# Redesigning a nanobody against a response regulator receiver

Our target was a response regulator receiver from Alphaproteobacteria: MPKKVMIVEDNELNMKLFRDLVEVSGYETVLTRSGLNVLELAREHKPNLILMDIQLPEISGLDITKQLKADRSLCSIPVIAVTAFAMKGDEEQMRQGGCEDYMSKPISITHFTSIIKRFLE

Our starting nanobody, numbered sequentially rather than by an antibody scheme, was: QVQLVESGGGLVQAGGSLRLSCAASGRTLYLKTMGWFRQAPGKEREIVGAINLGDGETYYADSVRGRVTISRDYAQNTVYLQMNSLKPEDTAVYYCAATNFGDLYWMRREGMIRYWGQGTQVTVSS

Here is the predicted structure of the unmutated complex.
């Protein structure tokens, strides 16, 4: 079965871009614009990778990541943070939250594809 | 859907004190940090200070350290900025800000802040 990438992103244009890039790379997608249902969807679909926008409304992507890593059935799923900024301290904050890597917006197609393949292949 | 409403601004003489309030309403369950920014005429907006709504940890910018105190009222979702020994250079529009990040680091990353108030004017006369 093709590997699955969950995309957590509240912006419609970013969601479309990420979905297109993941599917062109040969992977399936699980999409959500809300952080509130991420754990439920992850249990249901069992994705192999989660792309997590850390700037979500309501619950933050960092708090969701901490919840994922605290759940015994979900903690092995790698989480890649997606952020509007990539300052030196931002990376440490995301790593302490449990993110395995990060990408900054605007997204480079080459960089996006490279990171995803590294975690899925 | 979080609304932040500042109050308490006004005109005060140098050396005086002023207390600003910021009331949060709406879907406030996920707010973790709140703070204050200010923008003087012709200058970029800068952080004044911030507070973690859970444990009360505070951060203050060097330009105001020792002259301001941030506190919170658990019962009313309100954060206060007490400003003492005011100087003419404290004249600015003061904005309340809030995030759903728990570490105060993110309050100092202005572009990561989702919720802003409309601002309240503080004018310090010499």
């Amino acid at each position: 079965m093709p590997k699955k990438v969950m995309i957590v992103e509240d912006n419609e244009l970013n969601m479309k871009l990420f979905r297109d890039l993941v599917e062109v790379s040969g992977y399936e997608t699980v999409l959500t614009r809300s952080g509130l249902n991420v754990l439920e969807l992850a249990r249901e679909h069992k994705p192999n990778l989660i792309l997590m926008d850390i700037q979500l409304p309501e619950i933050s992507g960092l708090d969701i990541t901490k919840q994922l890593k605290a759940d015994r059935s979900l903690c092995s799923i790698p989480v890649i943070a997606v952020t509007a900024f990539a300052m030196k301290g931002d990376e440490e904050q995301m790593r302490q939250g449990g993110c395995e890597d990060y990408m900054s917006k605007p997204i480079s197609i080459t960089h996006f594809t490279s990171i995803i393949k590294r975690f899925l292949e | 859907q979080v609304q932040l409403v500042e109050s308490g601004g006004g005109l005060v003489q140098a050396g005086g004190s002023l207390r600003l309030s910021c009331a949060a309403s709406g879907r406030t369950l996920y707010l973790k940090t709140m703070g204050w920014f200010r923008q003087a005429p012709g200058k970029e907006r800068e952080i004044v200070g911030a507070i973690n709504l859970g444990d009360g940890e505070t951060y203050y910018a060097d330009s105001v350290r020792g002259r301001v105190t941030i506190s919170r009222d658990y019962a009313q979702n309100t954060v206060y900025l007490q400003m003492n020994s005011l100087k003419p250079e404290d004249t600015a529009v003061y904005y309340c800000a809030a995030t759903n990040f728990g570490d105060l680091y993110w309050m100092r990353r202005e572009g990561m802040i989702r919720y802003w108030g409309q601002g309240t004017q503080v004018t310090v006369s010499s």

All the structures and binding effects described here came from prediction, not measurement.

## Phenylalanine 101 to tryptophan

If the binder's phenylalanine 101 were changed to tryptophan, the prediction said, binding would be severely compromised. This CDR3 ring rested against the target's Ile54, Ser60 and Leu62, whereas the tryptophan design had no reliable bound arrangement. Tryptophan is also aromatic, but it is larger, and the site may have lacked the room.

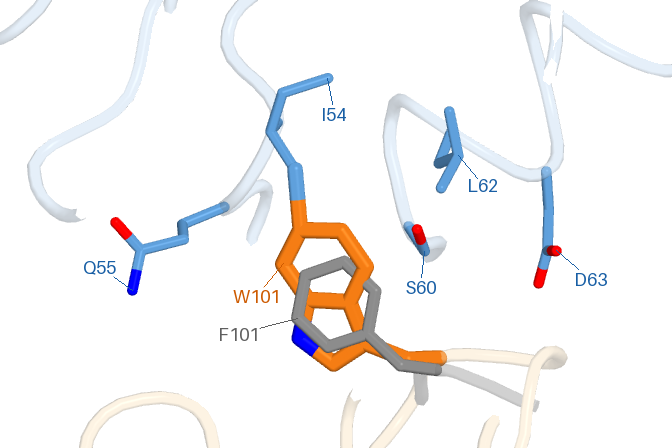
Phenylalanine 101 to tryptophan, with the old side chain in gray, the new one in orange, and target residues including Ile54, Ser60 and Leu62 in blue. Dashes in these pictures mark polar contacts in a single prediction; the description keeps to bonds found in a majority of the models.

## Lysine 32 to alanine

When lysine 32 was changed to alanine in the parent, our best design so far and still the starting sequence, predicted binding declined. This CDR1 lysine formed a salt bridge with the target's Asp63. The alanine design could not be placed with confidence, perhaps because nothing made up for that lost attraction.

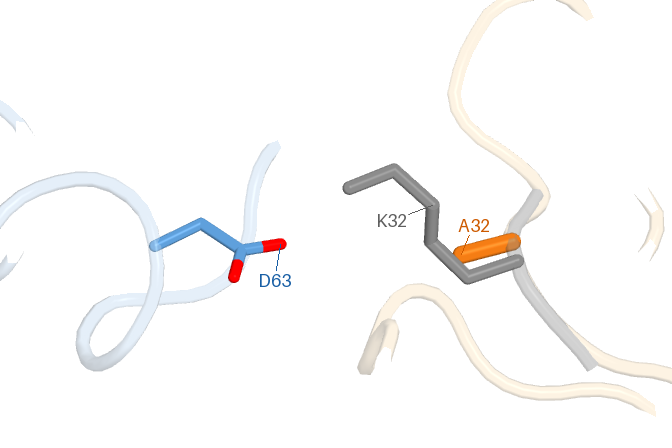
Lysine 32 to alanine, beside the target's Asp63.

## Asparagine 100 to aspartate

For the design changing asparagine 100 to aspartate, computed affinity fell sharply. In the parent, this CDR3 residue hydrogen-bonded to the target's backbone at Leu56 and Glu58 and lay against Glu58 and Ser60. No dependable complex emerged with aspartate. Its shape is similar, but it lacks the amide's hydrogen-bond donor and would put a negative charge near Glu58, either of which could have hurt.

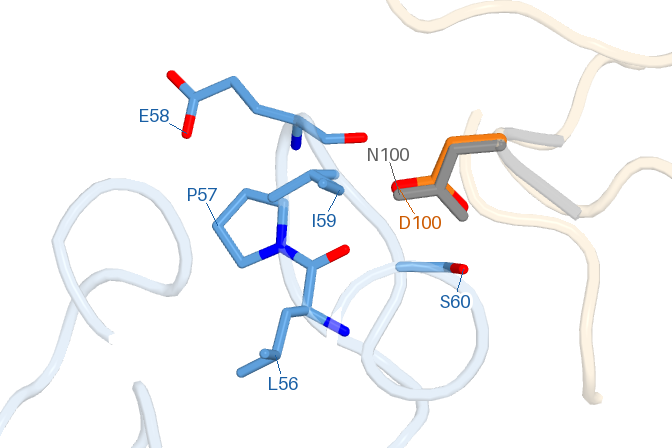
Asparagine 100 to aspartate, overlaid on the parent's pose beside target residues Leu56 through Ser60.

## Asparagine 100 to leucine and arginine 109 to tryptophan

In the design changing asparagine 100 to leucine and arginine 109 to tryptophan, the modelled interaction was greatly weakened. Leucine's side chain could not supply the asparagine's hydrogen bonds. Arg109, also in CDR3, had touched the target's Met87 and formed a salt bridge with Asp90, which tryptophan could not reproduce. The binding geometry became uncertain, and we could not divide the blame between the changes.

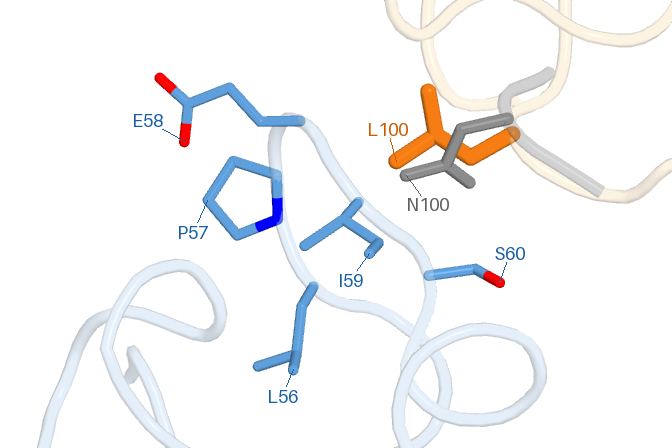
Asparagine 100 to leucine, overlaid on the parent's pose beside target residues Leu56 through Ser60.

## Lysine 32 to tyrosine

Changing lysine 32 to tyrosine was predicted to be highly detrimental relative to the parent. Like alanine, tyrosine removed the charge that paired with the target's Asp63 and left no convincing placement for the binder. Its bulky ring may have added a problem of fit. Our parent remained the starting sequence.

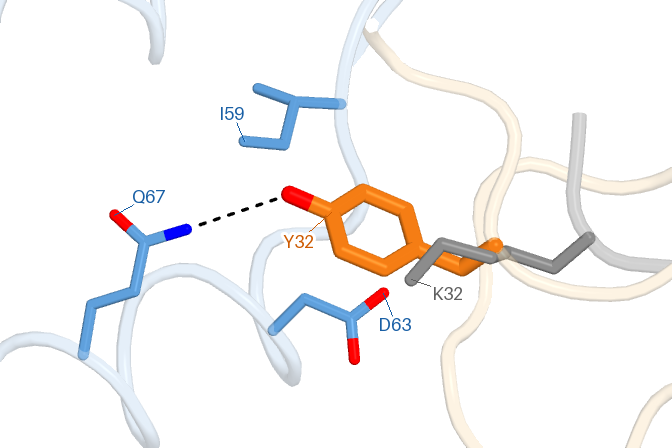
Lysine 32 to tyrosine, near the target's Ile59, Asp63 and Gln67.

## Tyrosine 115 to arginine

If tyrosine 115 were changed to arginine, binding would be expected to improve. At the end of CDR3, the tyrosine only grazed the target's Glu58, while arginine hydrogen-bonded to the backbone of Pro57. The binder's Met112 also gained a backbone hydrogen bond to target Gln55, although its Arg114 stopped resting on Pro57. A long, positively charged donor plausibly suited this loop, with its accessible backbone and nearby acid. This design became the parent.

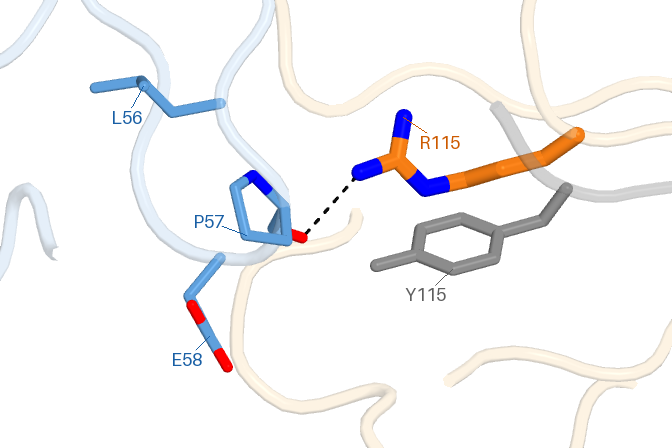
Tyrosine 115 to arginine, near the target's Leu56, Pro57 and Glu58.

## Threonine 99 to asparagine and glycine 102 to serine

When threonine 99 to asparagine and glycine 102 to serine were introduced together, predicted binding improved. Neither CDR3 position had held a steady target contact, and position 99 still did not. Ser102, however, hydrogen-bonded to the target's Asp63 through its backbone and side chain.

Elsewhere, the binder's Met112 settled against target Phe85 but lost its hydrogen bond to Gln55. The binder's Lys32 gave up its salt bridge with Asp63, and its Asp103 left target Gln93. Serine was the tempting explanation for the gain, but neither change was tested alone. Both were carried forward.

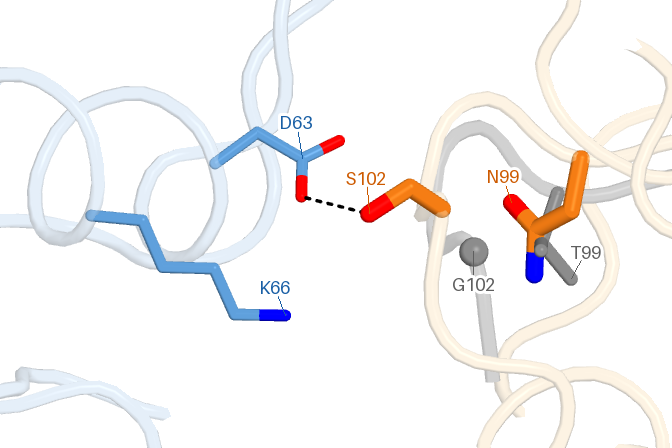
Glycine 102 to serine and threonine 99 to asparagine, with the target's Asp63 and Lys66.

## Glycine 111 to leucine

For the design changing glycine 111 to leucine, computed affinity held roughly steady. This CDR3 glycine just brushed the target's Gln55 and Phe85, and leucine made fuller contact with Phe85. An added hydrophobic contact, then, did not guarantee a gain, and the parent kept glycine.

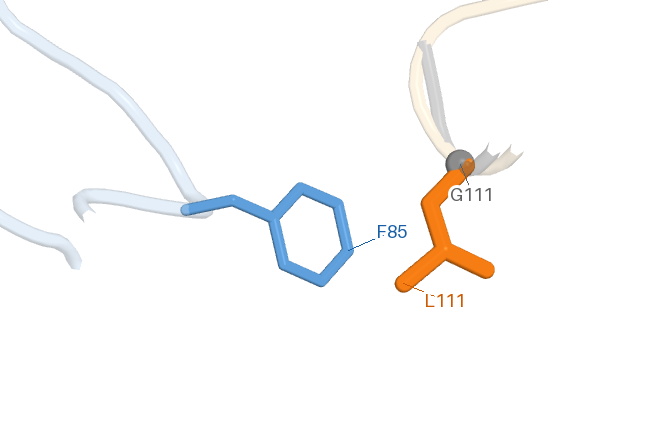
Glycine 111 to leucine, beside the target's Phe85.

## Methionine 112 to leucine

In the design changing methionine 112 to leucine, the modelled interaction was essentially preserved. This CDR3 methionine lay against the target's Ile54, Gln55 and Phe85. Leucine lost Ile54, retained the others and added a backbone hydrogen bond to Gln55. The differences may have cancelled, and methionine stayed.

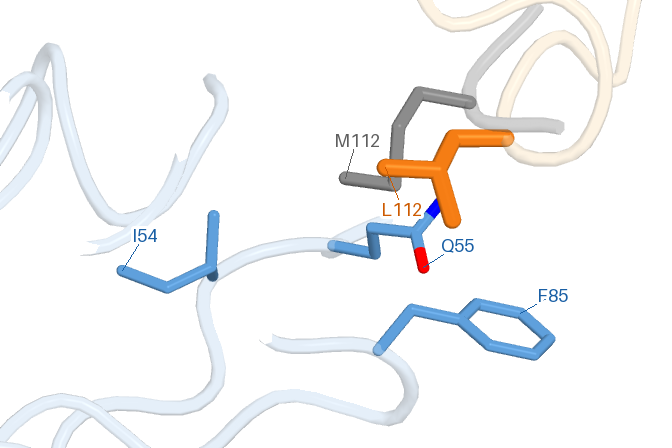
Methionine 112 to leucine, with the target's Ile54, Gln55 and Phe85.

## Tyrosine 30 to isoleucine

Changing tyrosine 30 to isoleucine was predicted to be very damaging relative to the parent. The CDR1 tyrosine reached the target's Leu36 and Glu58, but isoleucine touched only Glu58. A shorter, branched side chain probably could not cover the same surface as the ring. The change was dropped.

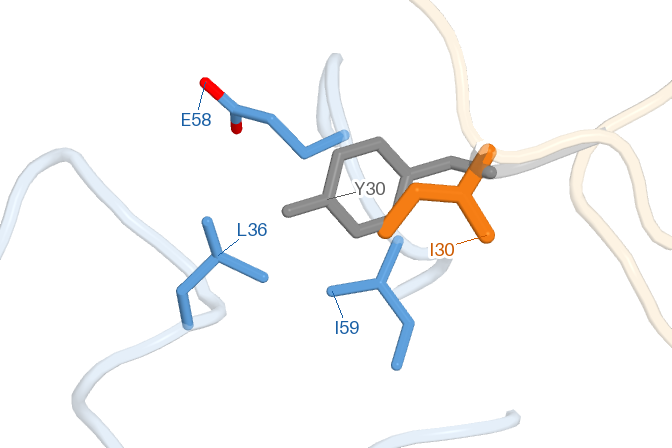
Tyrosine 30 to isoleucine, near the target's Leu36, Glu58 and Ile59.

## Lysine 32 to proline

If lysine 32 were changed to proline, the calculation indicated, binding would improve. By now the lysine made only glancing contact with the target's Asp63, and so did proline. The differences lay nearby. The binder's Tyr30 left target Leu36 and Glu58 to rest against Asp63 and hydrogen-bond to it. Its Asn100 gained contact with target Ile59 and lost the hydrogen bond to Glu58's backbone.

Proline restricts the backbone and may have reshaped CDR1. Remember, too, that alanine and tyrosine had replaced a lysine engaged in a salt bridge, while this parent had none there to lose. The proline design became the parent.

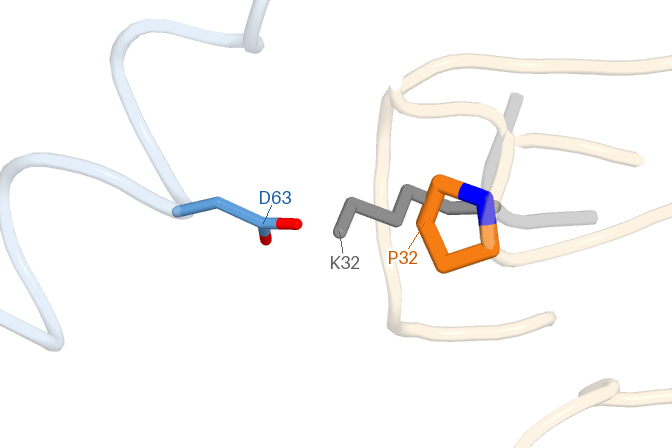
Lysine 32 to proline, beside the target's Asp63.

## Phenylalanine 101 to leucine

When phenylalanine 101 was changed to leucine, predicted binding declined steeply. Leucine kept contact with the target's Ser60 but no longer reached Ile54 or Leu62. The binder also lost a hydrogen bond from its Asn100 backbone to target Ser60, and the contact of its Tyr105 with target Gly89. With both larger and smaller replacements faring badly, this hydrophobic site seemed closely matched to phenylalanine, which stayed.

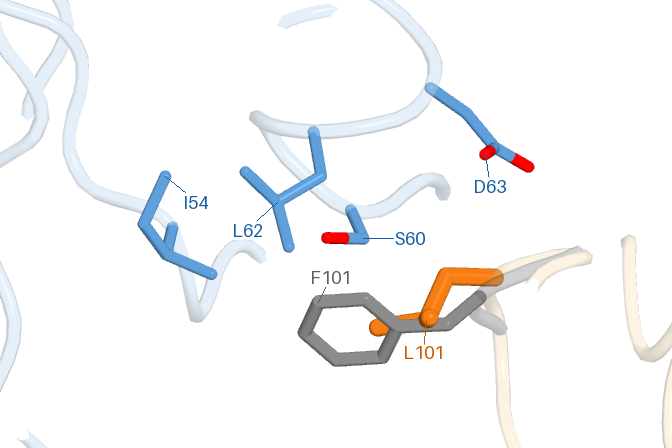
Phenylalanine 101 to leucine, with the target's Ile54, Ser60, Leu62 and Asp63.

## Tyrosine 30 to phenylalanine

For the design changing tyrosine 30 to phenylalanine, computed affinity declined. Tyrosine lay against the target's Ile59 and Asp63 and hydrogen-bonded to the latter. Without the hydroxyl, the ring sat against Leu36, Glu58 and Ile59 instead. The binder's Asn100 also switched a hydrogen bond from the backbone of target Pro57 to that of Glu58, and lost contact with Ile59. The hydroxyl probably helped hold the parent's arrangement, and tyrosine was retained.

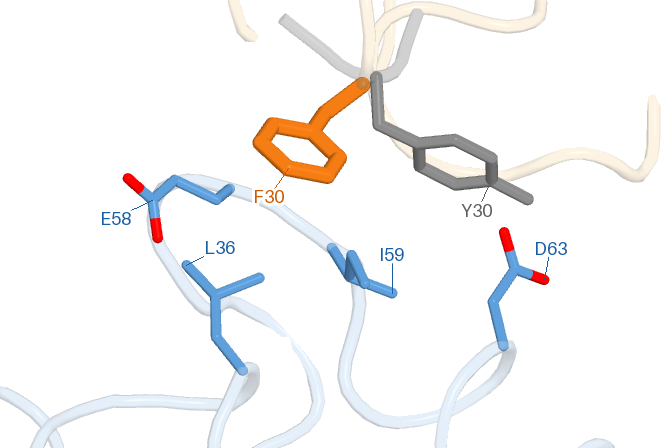
Tyrosine 30 to phenylalanine, near the target's Leu36, Glu58, Ile59 and Asp63.

## Tryptophan 106 to leucine

In the design changing tryptophan 106 to leucine, the modelled interaction was much weaker. The broad CDR3 ring spanned the target's Leu62, Asp90 and Gln93, all in helices. Leucine yielded no trustworthy bound structure, presumably being too small to bridge them, and the parent was unchanged.

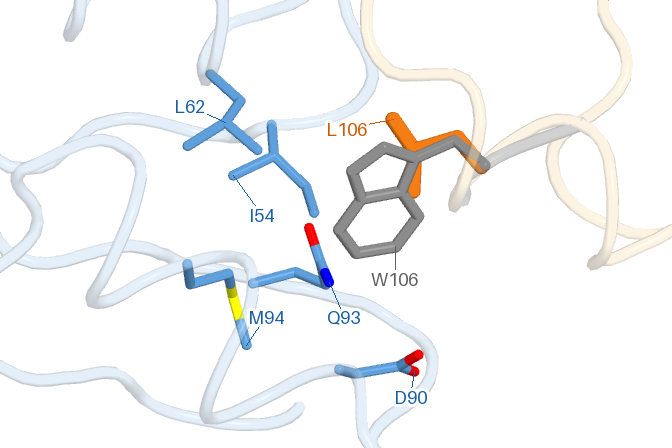
Tryptophan 106 to leucine, overlaid on the parent's pose with target residues including Leu62, Asp90 and Gln93.

## Asparagine 100 to histidine

Changing asparagine 100 to histidine was predicted to be strongly detrimental. In this parent, asparagine hydrogen-bonded to the target's backbone at Leu56 and Pro57, nestled against Ile59 and Ser60, and bonded to Ser60 through its own backbone. Histidine left the binder's placement unresolved. It can donate hydrogen bonds, but its ring probably could not match the small amide's geometry. Asparagine stayed.

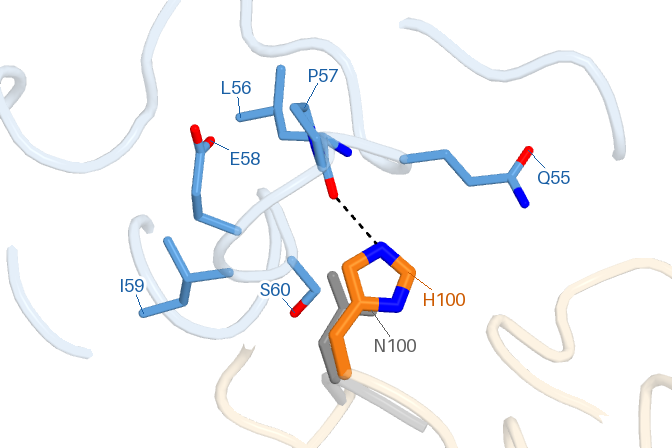
Asparagine 100 to histidine, beside target residues Gln55 through Ser60.

## Methionine 112 to phenylalanine

If methionine 112 were changed to phenylalanine, binding would be expected to strengthen. Methionine in this parent touched the target's Gln55 and Phe85, while phenylalanine kept steady contact only with Gln55. The contacts therefore did not explain the gain. This design became the parent.

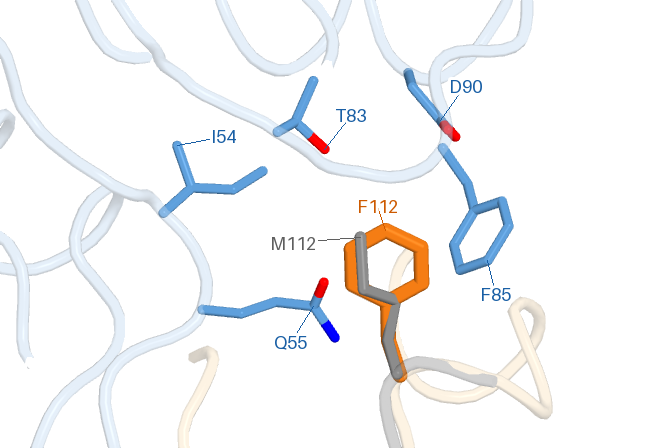
Methionine 112 to phenylalanine, with target residues including Ile54, Gln55 and Phe85.

## Glutamate 57 to serine

When the binder's glutamate 57 was changed to serine, predicted binding stayed about the same. Neither residue at this CDR2 position made lasting contact with the target, which likely explained the indifference. The change was not kept.

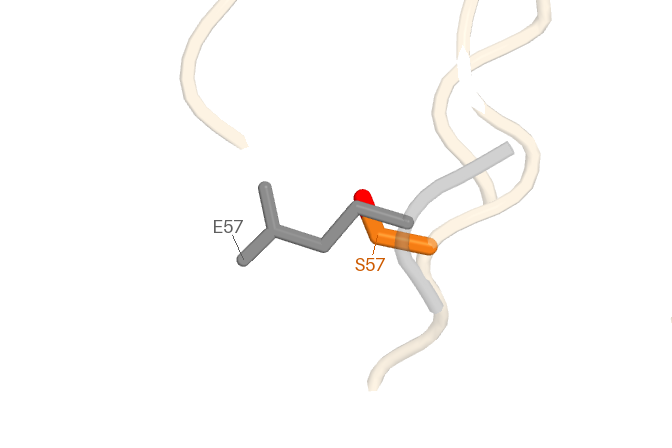
Glutamate 57 to serine in the binder, with no target residue close enough to be drawn.

## The final design and what the predictions favored

Our best design combined lysine 32 to proline, threonine 99 to asparagine, glycine 102 to serine, methionine 112 to phenylalanine and tyrosine 115 to arginine. It was predicted to bind far better than the starting nanobody, with a confidently modelled interface.

Its sequence was: QVQLVESGGGLVQAGGSLRLSCAASGRTLYLPTMGWFRQAPGKEREIVGAINLGDGETYYADSVRGRVTISRDYAQNTVYLQMNSLKPEDTAVYYCAANNFSDLYWMRREGFIRRWGQGTQVTVSS

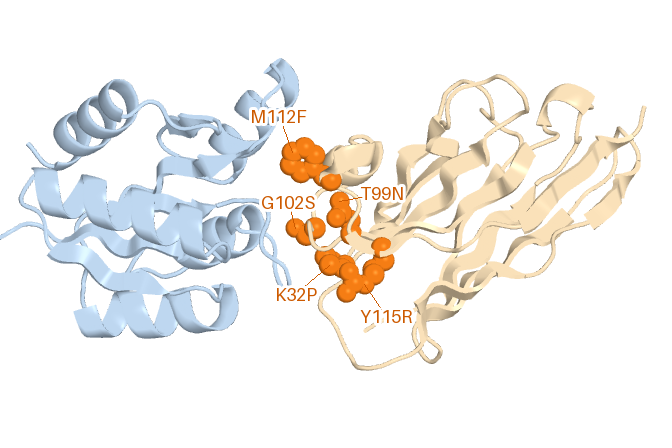
The final complex, with the target in pale blue, the binder in pale orange, and side chains that differ from the start as orange spheres.

So what did this target want? The predictions favored an interface carried mainly by the binder's CDR3. They called for the small amide of Asn100 along the target's Leu56 to Ser60 loop, the ring of Phe101 against target Ile54 and Leu62, and the broad Trp106 reaching across to Asp90 and Gln93. The binder's Tyr105 and Arg109 also engaged Asp90, by hydrogen bonding and a salt bridge respectively, though neither was changed alone.

Around the target's Asp63, the favored design offered hydroxyls from Tyr30 and Ser102, the latter tested only with Asn99. Proline was preferred at binder position 32 once the salt bridge there had gone. The predictions also favored phenylalanine at 112 and arginine at 115, although that arginine's hydrogen bond was not among the final contacts.

They argued against resizing the binder's Phe101, shrinking Trp106, replacing Asn100 even with a similar polar residue, stripping Tyr30 of its hydroxyl or ring, or removing Lys32 while it still paired with the target's Asp63.